Designing an antibody Fv against the Chlorobium ferric uptake regulation protein

Target sequence: MLLTLSLLMQSTGANNNLEQAEKLFRQLMKEQGFRCTNERIAVLHELYNAESHLDADELYVLLKQKHVAISRATVYHTLHLLFKFRLISKIDLGHKHAHYEKAYGVTNHLHMVCSICGRVTEVDDNRIAPQLQEICRHNGLNLEHFSLQLVGTCIKHDSPIPTNN

Starting Fv, heavy and light variable domains: VH: EVQLQESGAELMKPGASVKISCKATGYNVAGYITEWIKQRPGHSLEWIGEILKELEFIYYNEKVKGKVTFTADASSNTAYMQLSSLTSEDSAVYYCARFDGLLDYWGQGTTLTVSS VL: DIELTQSPATLSVTPGDSVSLSCRASQSVSNLLHWYQQKSHESPRLLIKYATTLESGIPSRFSGSGSGTDFTLSINSVETEDFGVYFCQQSYGLVLTFGGGTKLDIK

A model of the two together, with the target as the first chain:
Amino acid sequence: MLLTLSLLMQSTGANNNLEQAEKLFRQLMKEQGFRCTNERIAVLHELYNAESHLDADELYVLLKQKHVAISRATVYHTLHLLFKFRLISKIDLGHKHAHYEKAYGVTNHLHMVCSICGRVTEVDDNRIAPQLQEICRHNGLNLEHFSLQLVGTCIKHDSPIPTNN
Amino acid sequence: EVQLQESGAELMKPGASVKISCKATGYNVAGYITEWIKQRPGHSLEWIGEILKELEFIYYNEKVKGKVTFTADASSNTAYMQLSSLTSEDSAVYYCARFDGLLDYWGQGTTLTVSS
Amino acid sequence: DIELTQSPATLSVTPGDSVSLSCRASQSVSNLLHWYQQKSHESPRLLIKYATTLESGIPSRFSGSGSGTDFTLSINSVETEDFGVYFCQQSYGLVLTFGGGTKLDIK
Repeated sequence: MLLTLSLLMQSTGANNNLEQAEKLFRQLMKEQGFRCTNERIAVLHELYNAESHLDADELYVLLKQKHVAISRATVYHTLHLLFKFRLISKIDLGHKHAHYEKAYGVTNHLHMVCSICGRVTEVDDNRIAPQLQEICRHNGLNLEHFSLQLVGTCIKHDSPIPTNN
Repeated sequence: EVQLQESGAELMKPGASVKISCKATGYNVAGYITEWIKQRPGHSLEWIGEILKELEFIYYNEKVKGKVTFTADASSNTAYMQLSSLTSEDSAVYYCARFDGLLDYWGQGTTLTVSS
Repeated sequence: DIELTQSPATLSVTPGDSVSLSCRASQSVSNLLHWYQQKSHESPRLLIKYATTLESGIPSRFSGSGSGTDFTLSINSVETEDFGVYFCQQSYGLVLTFGGGTKLDIK
């Protein structure tokens, strides 16, 4: 299992991020005096292999469907640790439970939120980055990374056309 | 805008208990980590612990274990810290703060005075 | 726990002077060190995040440098509103810790 996953992960840069995130997670857990069990590593893997962000209950259900012997409390505790260690990011949806996504090796991305349905779309389009870098330089900052949240309505949502108010 | 409003100053007797509130506006308190910090006159700021209601996570500094209890109420959007068995060592200003990678918003502080 | 040692404890300056405040961590905290200003009878106010990043709305005369164990807060041309206590705080560990503070007084 571990050897097979390692061979598959060496084939892409995203797989390298998971391997490095796991190594860092194990290191940080040891430094803080926590046991880094296989069940907790499975939480990390599920988030890093997800195609989109997950809330805590969705993650728990997915792990149970994969027959991971993990309690809900352990999933929640592990999410908190991963967030405190900056290995995952939290997405605030306003009126829904928070969602979580991988953070290690992820830089310069956009979060698009629909104000009607609450759908969040992650976009790794970095076309705005040069403009942001130039703005930062003019203001005395060397830009290291950014995360933008864009709020609007889905084009195909069939919402009424907005009025002037 | 994000704001944290703490309950007012408290004058308490030794042995009593007190519950300090931290009402959040501009965000849902249940979805964010609330940190509690103590500041005694002439001493550094001391981290008491944290609560994240949505993940049912509570963590206390070992130095205050058994002294404090954290709760949060999503309907009132308020976090609480209860201090028990008060002594003069508990006289301090108590802050709540929001953690989002760092302490980005702070309450105004609650002054607790424990006198004989 | 990660201990943060600030020096000096008190710094007396004339407005217009430039100053540097030191914070040393007992172990590496990477760039997870933050600077706060606390004025008399007020809550702390975030100045510098992640060692070097100026918080929005903070005057550009403030800057931060360092990583790992040695960190500096610099104030170029101190103004009268800058008096107060400055704290460093680390978020590397689960237990958050603060430095003892540097009091900036008018000479």

The target is the ferric uptake regulation protein of Chlorobium, or possibly one domain of it. The site centres on a helix bearing Tyr76, His80, Phe83 and Lys84, which faces mainly heavy CDR-H1 and CDR-H2. On one flank, the light chain meets Leu28, Glu31, Gln32, Phe34 and Arg86. On the other, the heavy chain reaches Lys90, Asp92 and the loop holding His97.

All structures and effects on binding here are computed, not measured. Numbering runs sequentially along each chain, without an antibody numbering scheme. Binder residues are marked heavy or light, and unmarked residues are the target's.

Round 1. Heavy L55I changes a CDR-H2 leucine that rests against Tyr76, Leu79 and His80. Relative to the running best, here the starting design, it is likely to be very detrimental to binding. The variant has no reliable placement on the target, so its contacts cannot be read. Isoleucine branches closer to the backbone than leucine, which may spoil the fit against the helix.

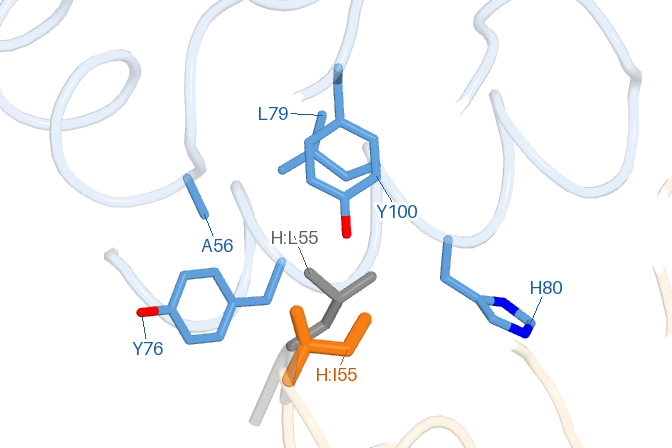
Heavy L55I beside Tyr76, Leu79 and His80, with the old side chain gray, the new one orange and target residues blue. Throughout, dashed lines are the polar contacts of just the one model drawn; the text goes by what most predictions agree on, which may be fewer bonds.

Round 2. Light L94Q replaces a CDR-L3 leucine that contacts Phe34, Leu81 and Lys84 while its backbone hydrogen-bonds to Gln32. The predicted interface is much less stable, and no dependable binding geometry emerges. A polar amide is probably a poor substitute in this largely greasy recess.

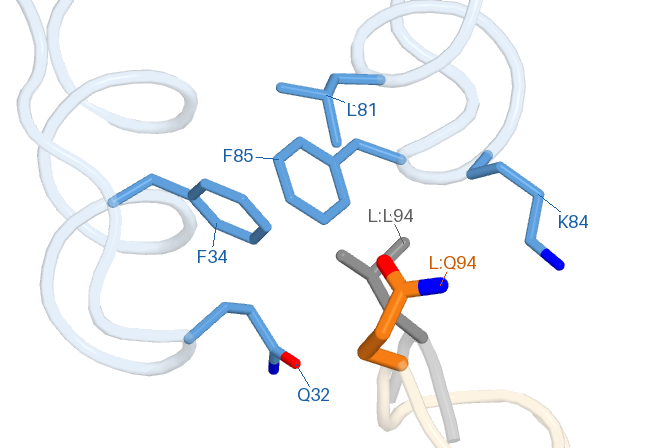
Light L94Q, laid onto the earlier design's pose, near Gln32, Phe34, Leu81 and Lys84.

Round 3. Heavy D100I alters a CDR-H3 aspartate that only grazes Phe83. With it in place, the binder is expected to bind far worse, and its position on the target becomes uncertain. So faint a contact does not explain the loss. The aspartate may help shape its own loop.

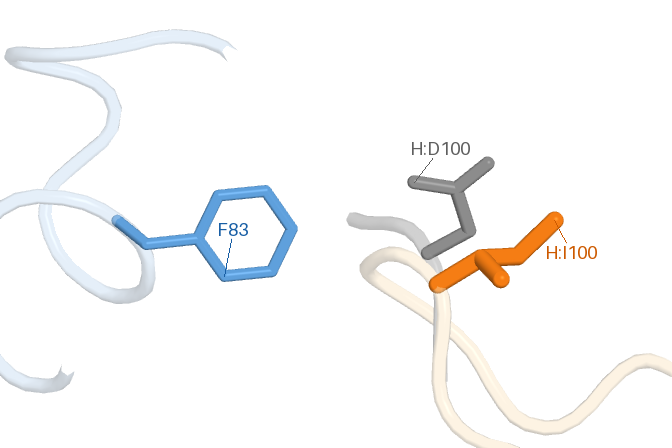
Heavy D100I next to Phe83.

Round 4. Heavy L52Y exchanges a CDR-H2 leucine lying against His80. The predicted consequence for complex formation is a gain, and the variant becomes the running best. The tyrosine keeps the His80 contact and hydrogen-bonds to the target's Tyr100, while heavy Tyr59 comes against Phe34. The ring seems to preserve the packing while carrying a hydroxyl to a partner that leucine cannot bond with.

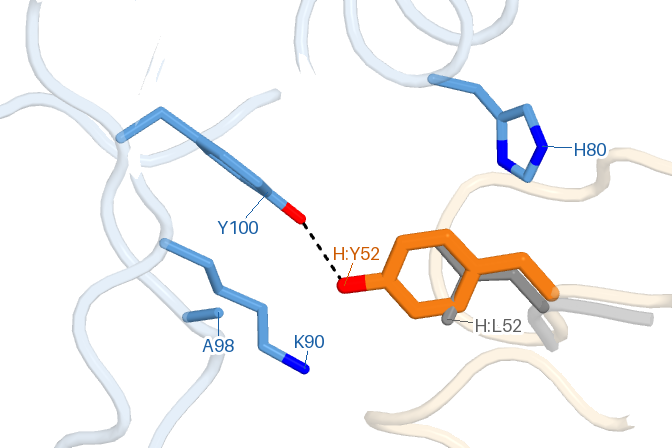
Heavy L52Y among His80, Lys90, Ala98 and Tyr100.

Round 5. Light Y92I replaces a CDR-L3 tyrosine that leans on Leu28 and hydrogen-bonds to Glu31. This binder is modelled to engage the target far less tightly than the running best does. Isoleucine merely brushes Leu28, Lys84 and Phe85, and heavy Glu56 loses contact with Tyr76. The position appears to need a long side chain with a polar tip that reaches Glu31.

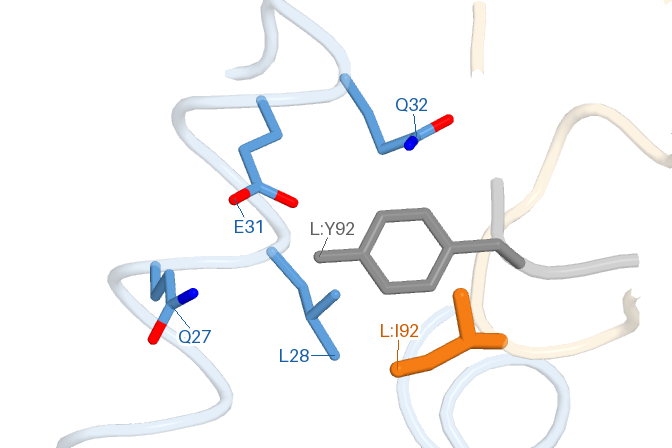
Light Y92I facing Leu28 and Glu31.

Round 6. Light L94Y changes the leucine that, in the running best, touches Phe34 and Lys84 and bonds through its backbone to Gln32. The edit is likely detrimental to binding. Yet tyrosine keeps those contacts, adds packing with Gln32, His80, Leu81 and Phe85, and hydrogen-bonds to His80. The contacts do not account for the outcome, though the ring may crowd a space suited to leucine.

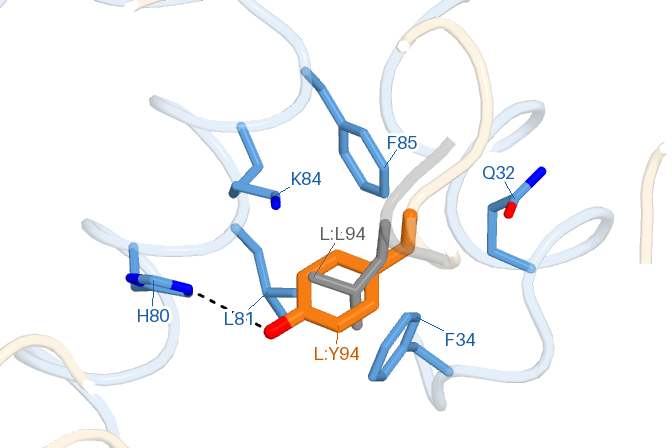
Light L94Y near Phe34, His80, Leu81 and Lys84, with the old binder laid onto the new pose.

Round 7. Heavy Y59W/light Y92V changes two tyrosines, the heavy one touching Phe34 and the light one engaging Leu28 and Glu31. The interface is predicted to be much less stable, with no trustworthy arrangement of the complex. Valine shares the short, nonpolar character of the isoleucine in round 5, which makes it a suspect, but the tryptophan may also contribute.

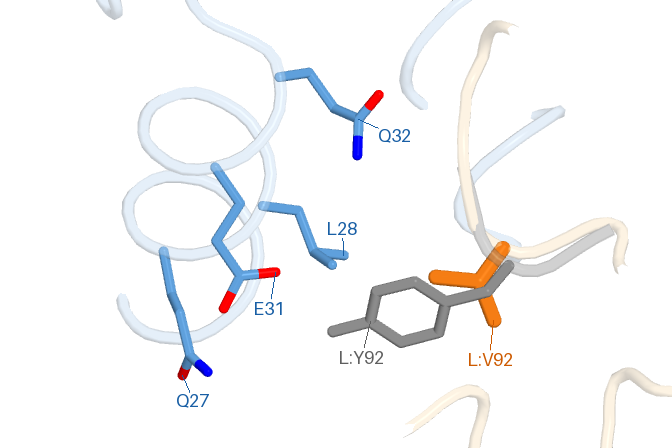
Light Y92V opposite Leu28 and Glu31.

Round 8. Heavy G31I adds a side chain to a CDR-H1 glycine whose backbone hydrogen-bonds to Lys90. The binder is now expected to bind better, and it becomes the running best. Isoleucine keeps that bond and settles against Asp92, His97 and Ala98. Heavy Tyr32 gains packing with Lys90 and Asp92, and heavy Glu54 bonds to His97, although heavy Tyr59 leaves Phe34. The likely benefit is filling space that glycine leaves empty.

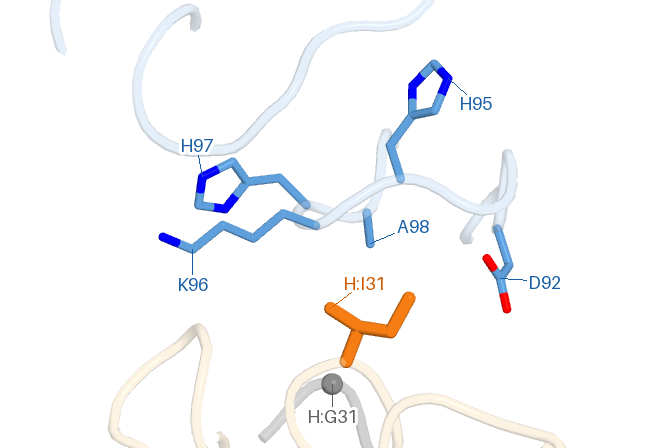
Heavy G31I against Asp92, His97 and Ala98.

Round 9. Heavy I33M replaces a CDR-H1 isoleucine nestled among His80, Phe83 and Lys84. The computed effect on complex formation is a loss. Methionine touches the same residues, but the heavy Glu35 salt bridge to Lys84 disappears, as do the heavy Tyr52 contact with His80 and the heavy Glu54 bond to Tyr100. The longer, more flexible side chain may unsettle its neighbours.

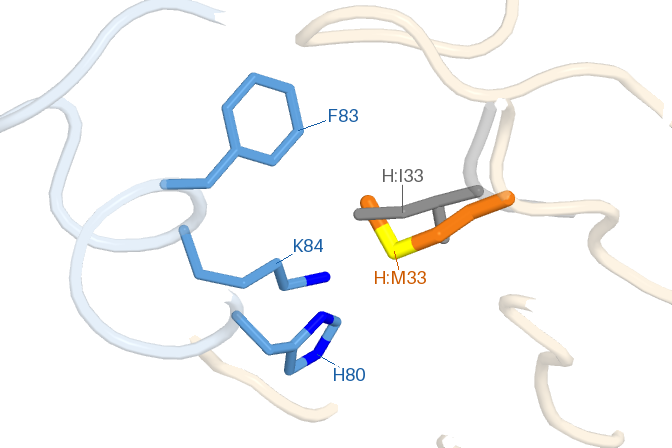
Heavy I33M beside His80, Phe83 and Lys84.

Round 10. Heavy I31Y revisits the isoleucine that lies against Asp92, His97 and Ala98. The variant is predicted to hold the target less tightly than the running best does. Tyrosine retains the backbone bond to Lys90 and the His97 contact, but trades Asp92 and Ala98 for Lys96. Light Tyr92 gains a backbone bond to Arg86, while contacts with Tyr100, Phe83 and Leu81 are lost elsewhere. The ring is probably too large for the niche that isoleucine fills.

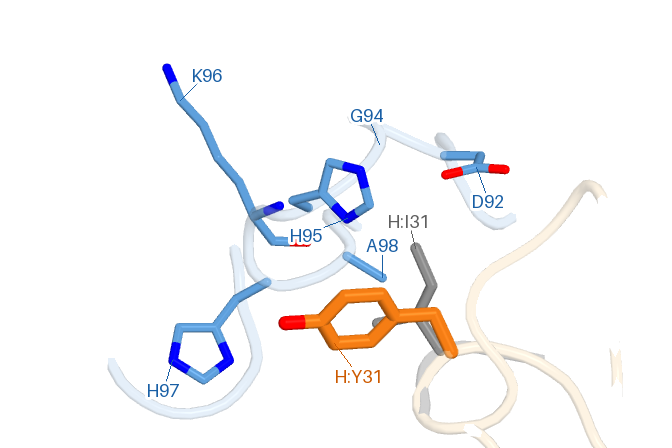
Heavy I31Y along the loop holding Asp92, Lys96, His97 and Ala98.

Round 11. Light L32D changes a CDR-L1 leucine that touches Arg86. It is likely about neutral for binding, and the running best stays. Aspartate forms a salt bridge with Arg86, which also gains contacts from light Asn31 and light Tyr50, while heavy Glu54 loses its bond to Tyr100. The cost of stripping water from the charges may cancel what the new pair earns.

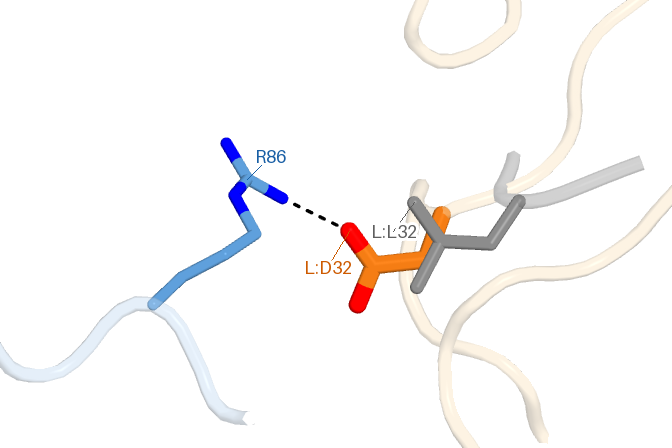
Light L32D next to Arg86.

Round 12. Heavy Y32E replaces a CDR-H1 tyrosine that lies across Lys90 and Asp92 and hydrogen-bonds to the latter. The modelled interface is less stable. Glutamate pairs with Lys90, and heavy Tyr52 now touches that lysine, but the ring's contacts vanish, along with those from heavy Glu54 to Tyr100 and light Leu32 to Arg86. A salt bridge seems poor payment for the ring, especially with the like-charged Asp92 nearby.

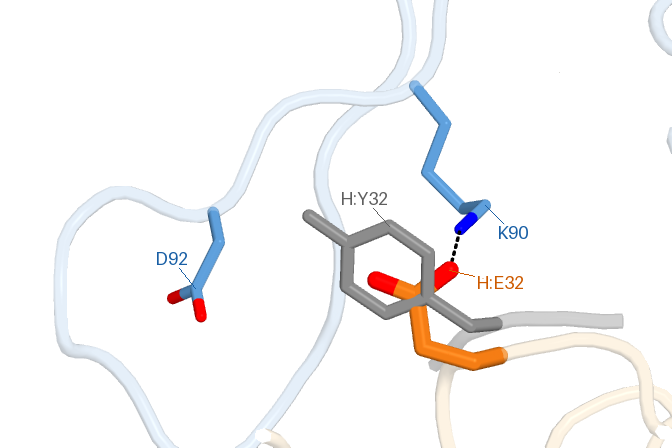
Heavy Y32E near Lys90 and Asp92.

Round 13. Heavy E50M/light L94D changes a glutamate that hydrogen-bonds to His80 and pairs with Lys84, and the leucine lodged among Gln32, Phe34, Leu81 and Lys84. With both edits, predicted binding is far worse and no credible complex emerges. Either could be responsible, since one removes a charge partner for Lys84 and the other puts a charge into a greasy recess.

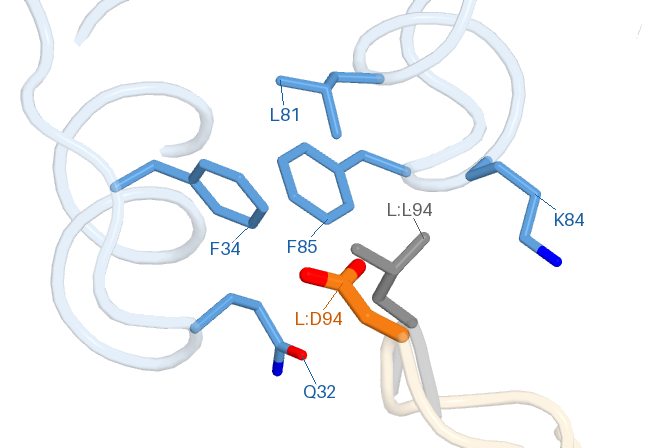
Light L94D, laid onto the earlier design's pose, near Phe34, Leu81 and Lys84.

Round 14. Heavy E50D/F57W shortens the same glutamate and enlarges a CDR-H2 phenylalanine resting on His77 and His80. It makes essentially no predicted difference to complex formation, and neither edit is kept. Aspartate holds the Lys84 salt bridge but gives up the His80 bond. Tryptophan makes its own bond to His80 and also reaches Leu81, while heavy Phe99 loses Phe83. The edits may offset each other, or both may simply be tolerated.

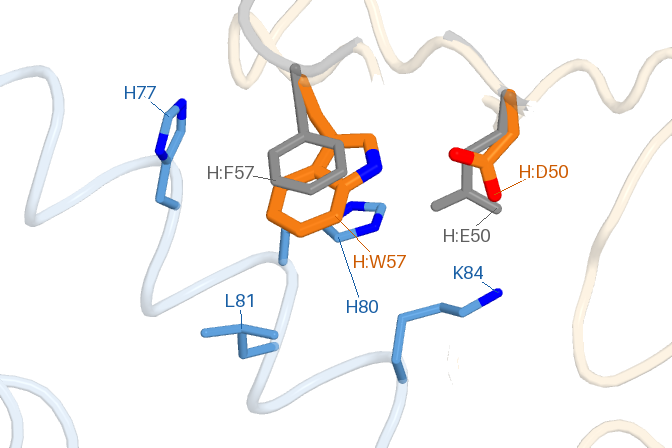
Heavy E50D/F57W near His77, His80, Leu81 and Lys84, with the old binder laid onto the new pose.

Round 15. Heavy L55F/light Y92R replaces the leucine touching Tyr76, Leu79, His80 and Tyr100, and the tyrosine engaging Leu28 and Glu31. This binder is expected to grip the target less tightly than the running best does. Phenylalanine gains Ala56 but loses His80, and neighbouring heavy Glu54 loses its bonds to Tyr100 and the Ala98 backbone. Arginine keeps Leu28 and forms a salt bridge with Glu31. The losses cluster around the phenylalanine, which suggests crowding there without proving it.

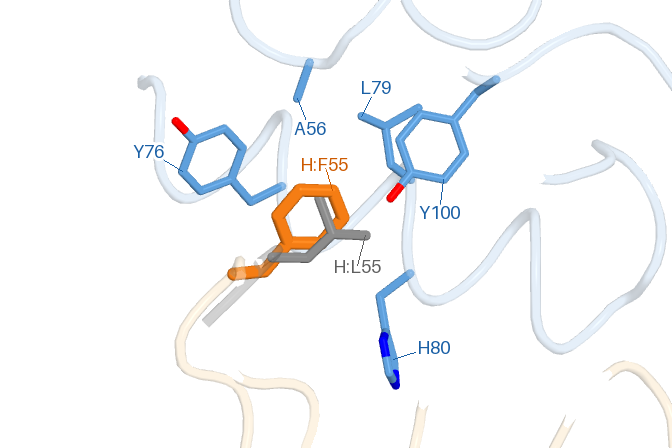
Heavy L55F among Ala56, Tyr76, Leu79, His80 and Tyr100.

Round 16. Light S91D/Y92R changes a CDR-L3 serine whose backbone bonds to Arg86, and the adjacent tyrosine at Leu28 and Glu31. The pair is likely beneficial for binding, and the variant becomes the running best. Aspartate keeps the backbone bond and adds a salt bridge to Arg86, while arginine again touches Leu28 and pairs with Glu31. Heavy Phe99 and the heavy Gly101 backbone also engage Arg86, and heavy Phe57 takes up Leu81 as light Leu94 releases it. Matching both target charges plausibly helps, but neither edit is tested alone, so the credit cannot be divided.

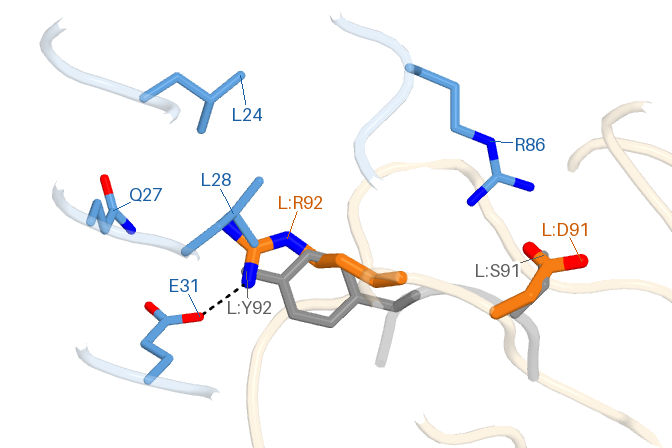
Light S91D/Y92R facing Leu28, Glu31 and Arg86.

Round 17. Heavy I33M/F57L changes the isoleucine at His80, Phe83 and Lys84, and the phenylalanine at His77, His80 and Leu81. The interface is computed to be less stable, so the running best stands. Methionine keeps the same partners, while leucine loses Leu81. Heavy Tyr59 gains His77 and His80, and light Leu94 packs against Gln32, but heavy Tyr52 and heavy Leu55 leave His80 and heavy Glu50 loses packing with Lys84. Methionine is unfavourable alone in round 9, so the leucine's share is unclear.

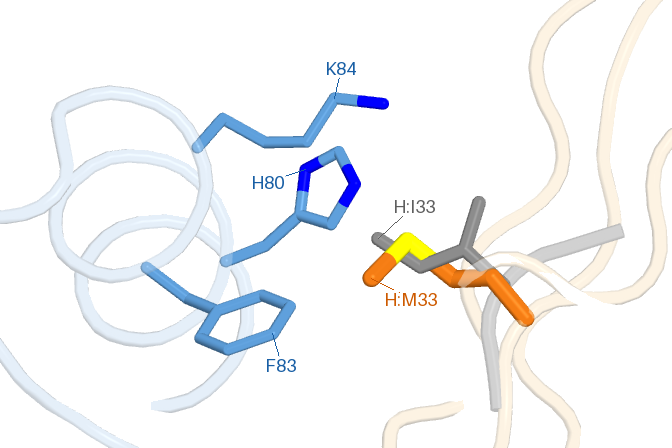
Heavy I33M shown with His80, Phe83 and Lys84.

The overall best design comes from round 16 and carries heavy G31I/L52Y and light S91D/Y92R. It is predicted to bind far better than the starting design, with a confidently modelled interface.

Final sequence: VH: EVQLQESGAELMKPGASVKISCKATGYNVAIYITEWIKQRPGHSLEWIGEIYKELEFIYYNEKVKGKVTFTADASSNTAYMQLSSLTSEDSAVYYCARFDGLLDYWGQGTTLTVSS VL: DIELTQSPATLSVTPGDSVSLSCRASQSVSNLLHWYQQKSHESPRLLIKYATTLESGIPSRFSGSGSGTDFTLSINSVETEDFGVYFCQQDRGLVLTFGGGTKLDIK

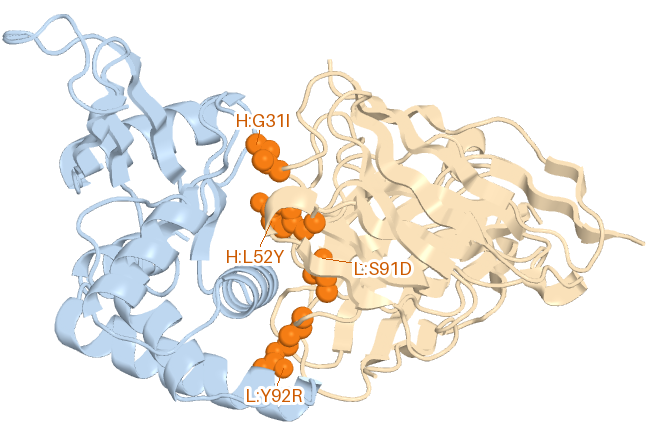
The whole final complex, with the target pale blue, the binder pale orange and side chains that differ from the start as orange spheres.

The predictions favor a closely fitted hydrophobic centre: isoleucine at heavy 33 and leucine at heavy 55 against the His80 helix, and leucine at light 94 beside Phe34. The best design also keeps an aromatic ring at heavy 57, and acids at heavy 35 and heavy 50 for Lys84.

On one flank, they favor a compact hydrophobe at heavy 31, tyrosine at heavy 32 for Lys90 and Asp92, and tyrosine at heavy 52 to reach Tyr100. On the other, light 92 needs a long side chain that can bond to Glu31, and arginine there does best when joined by aspartate at light 91 for Arg86.

They disfavor short hydrophobes at light 92, polar or bulky replacements at light 94, a large ring at heavy 31, methionine at heavy 33, and isoleucine at heavy 55 or in place of heavy Asp100. Extra contacts or a new salt bridge do not by themselves improve predicted binding, and they seem to help most when the surrounding fit is preserved.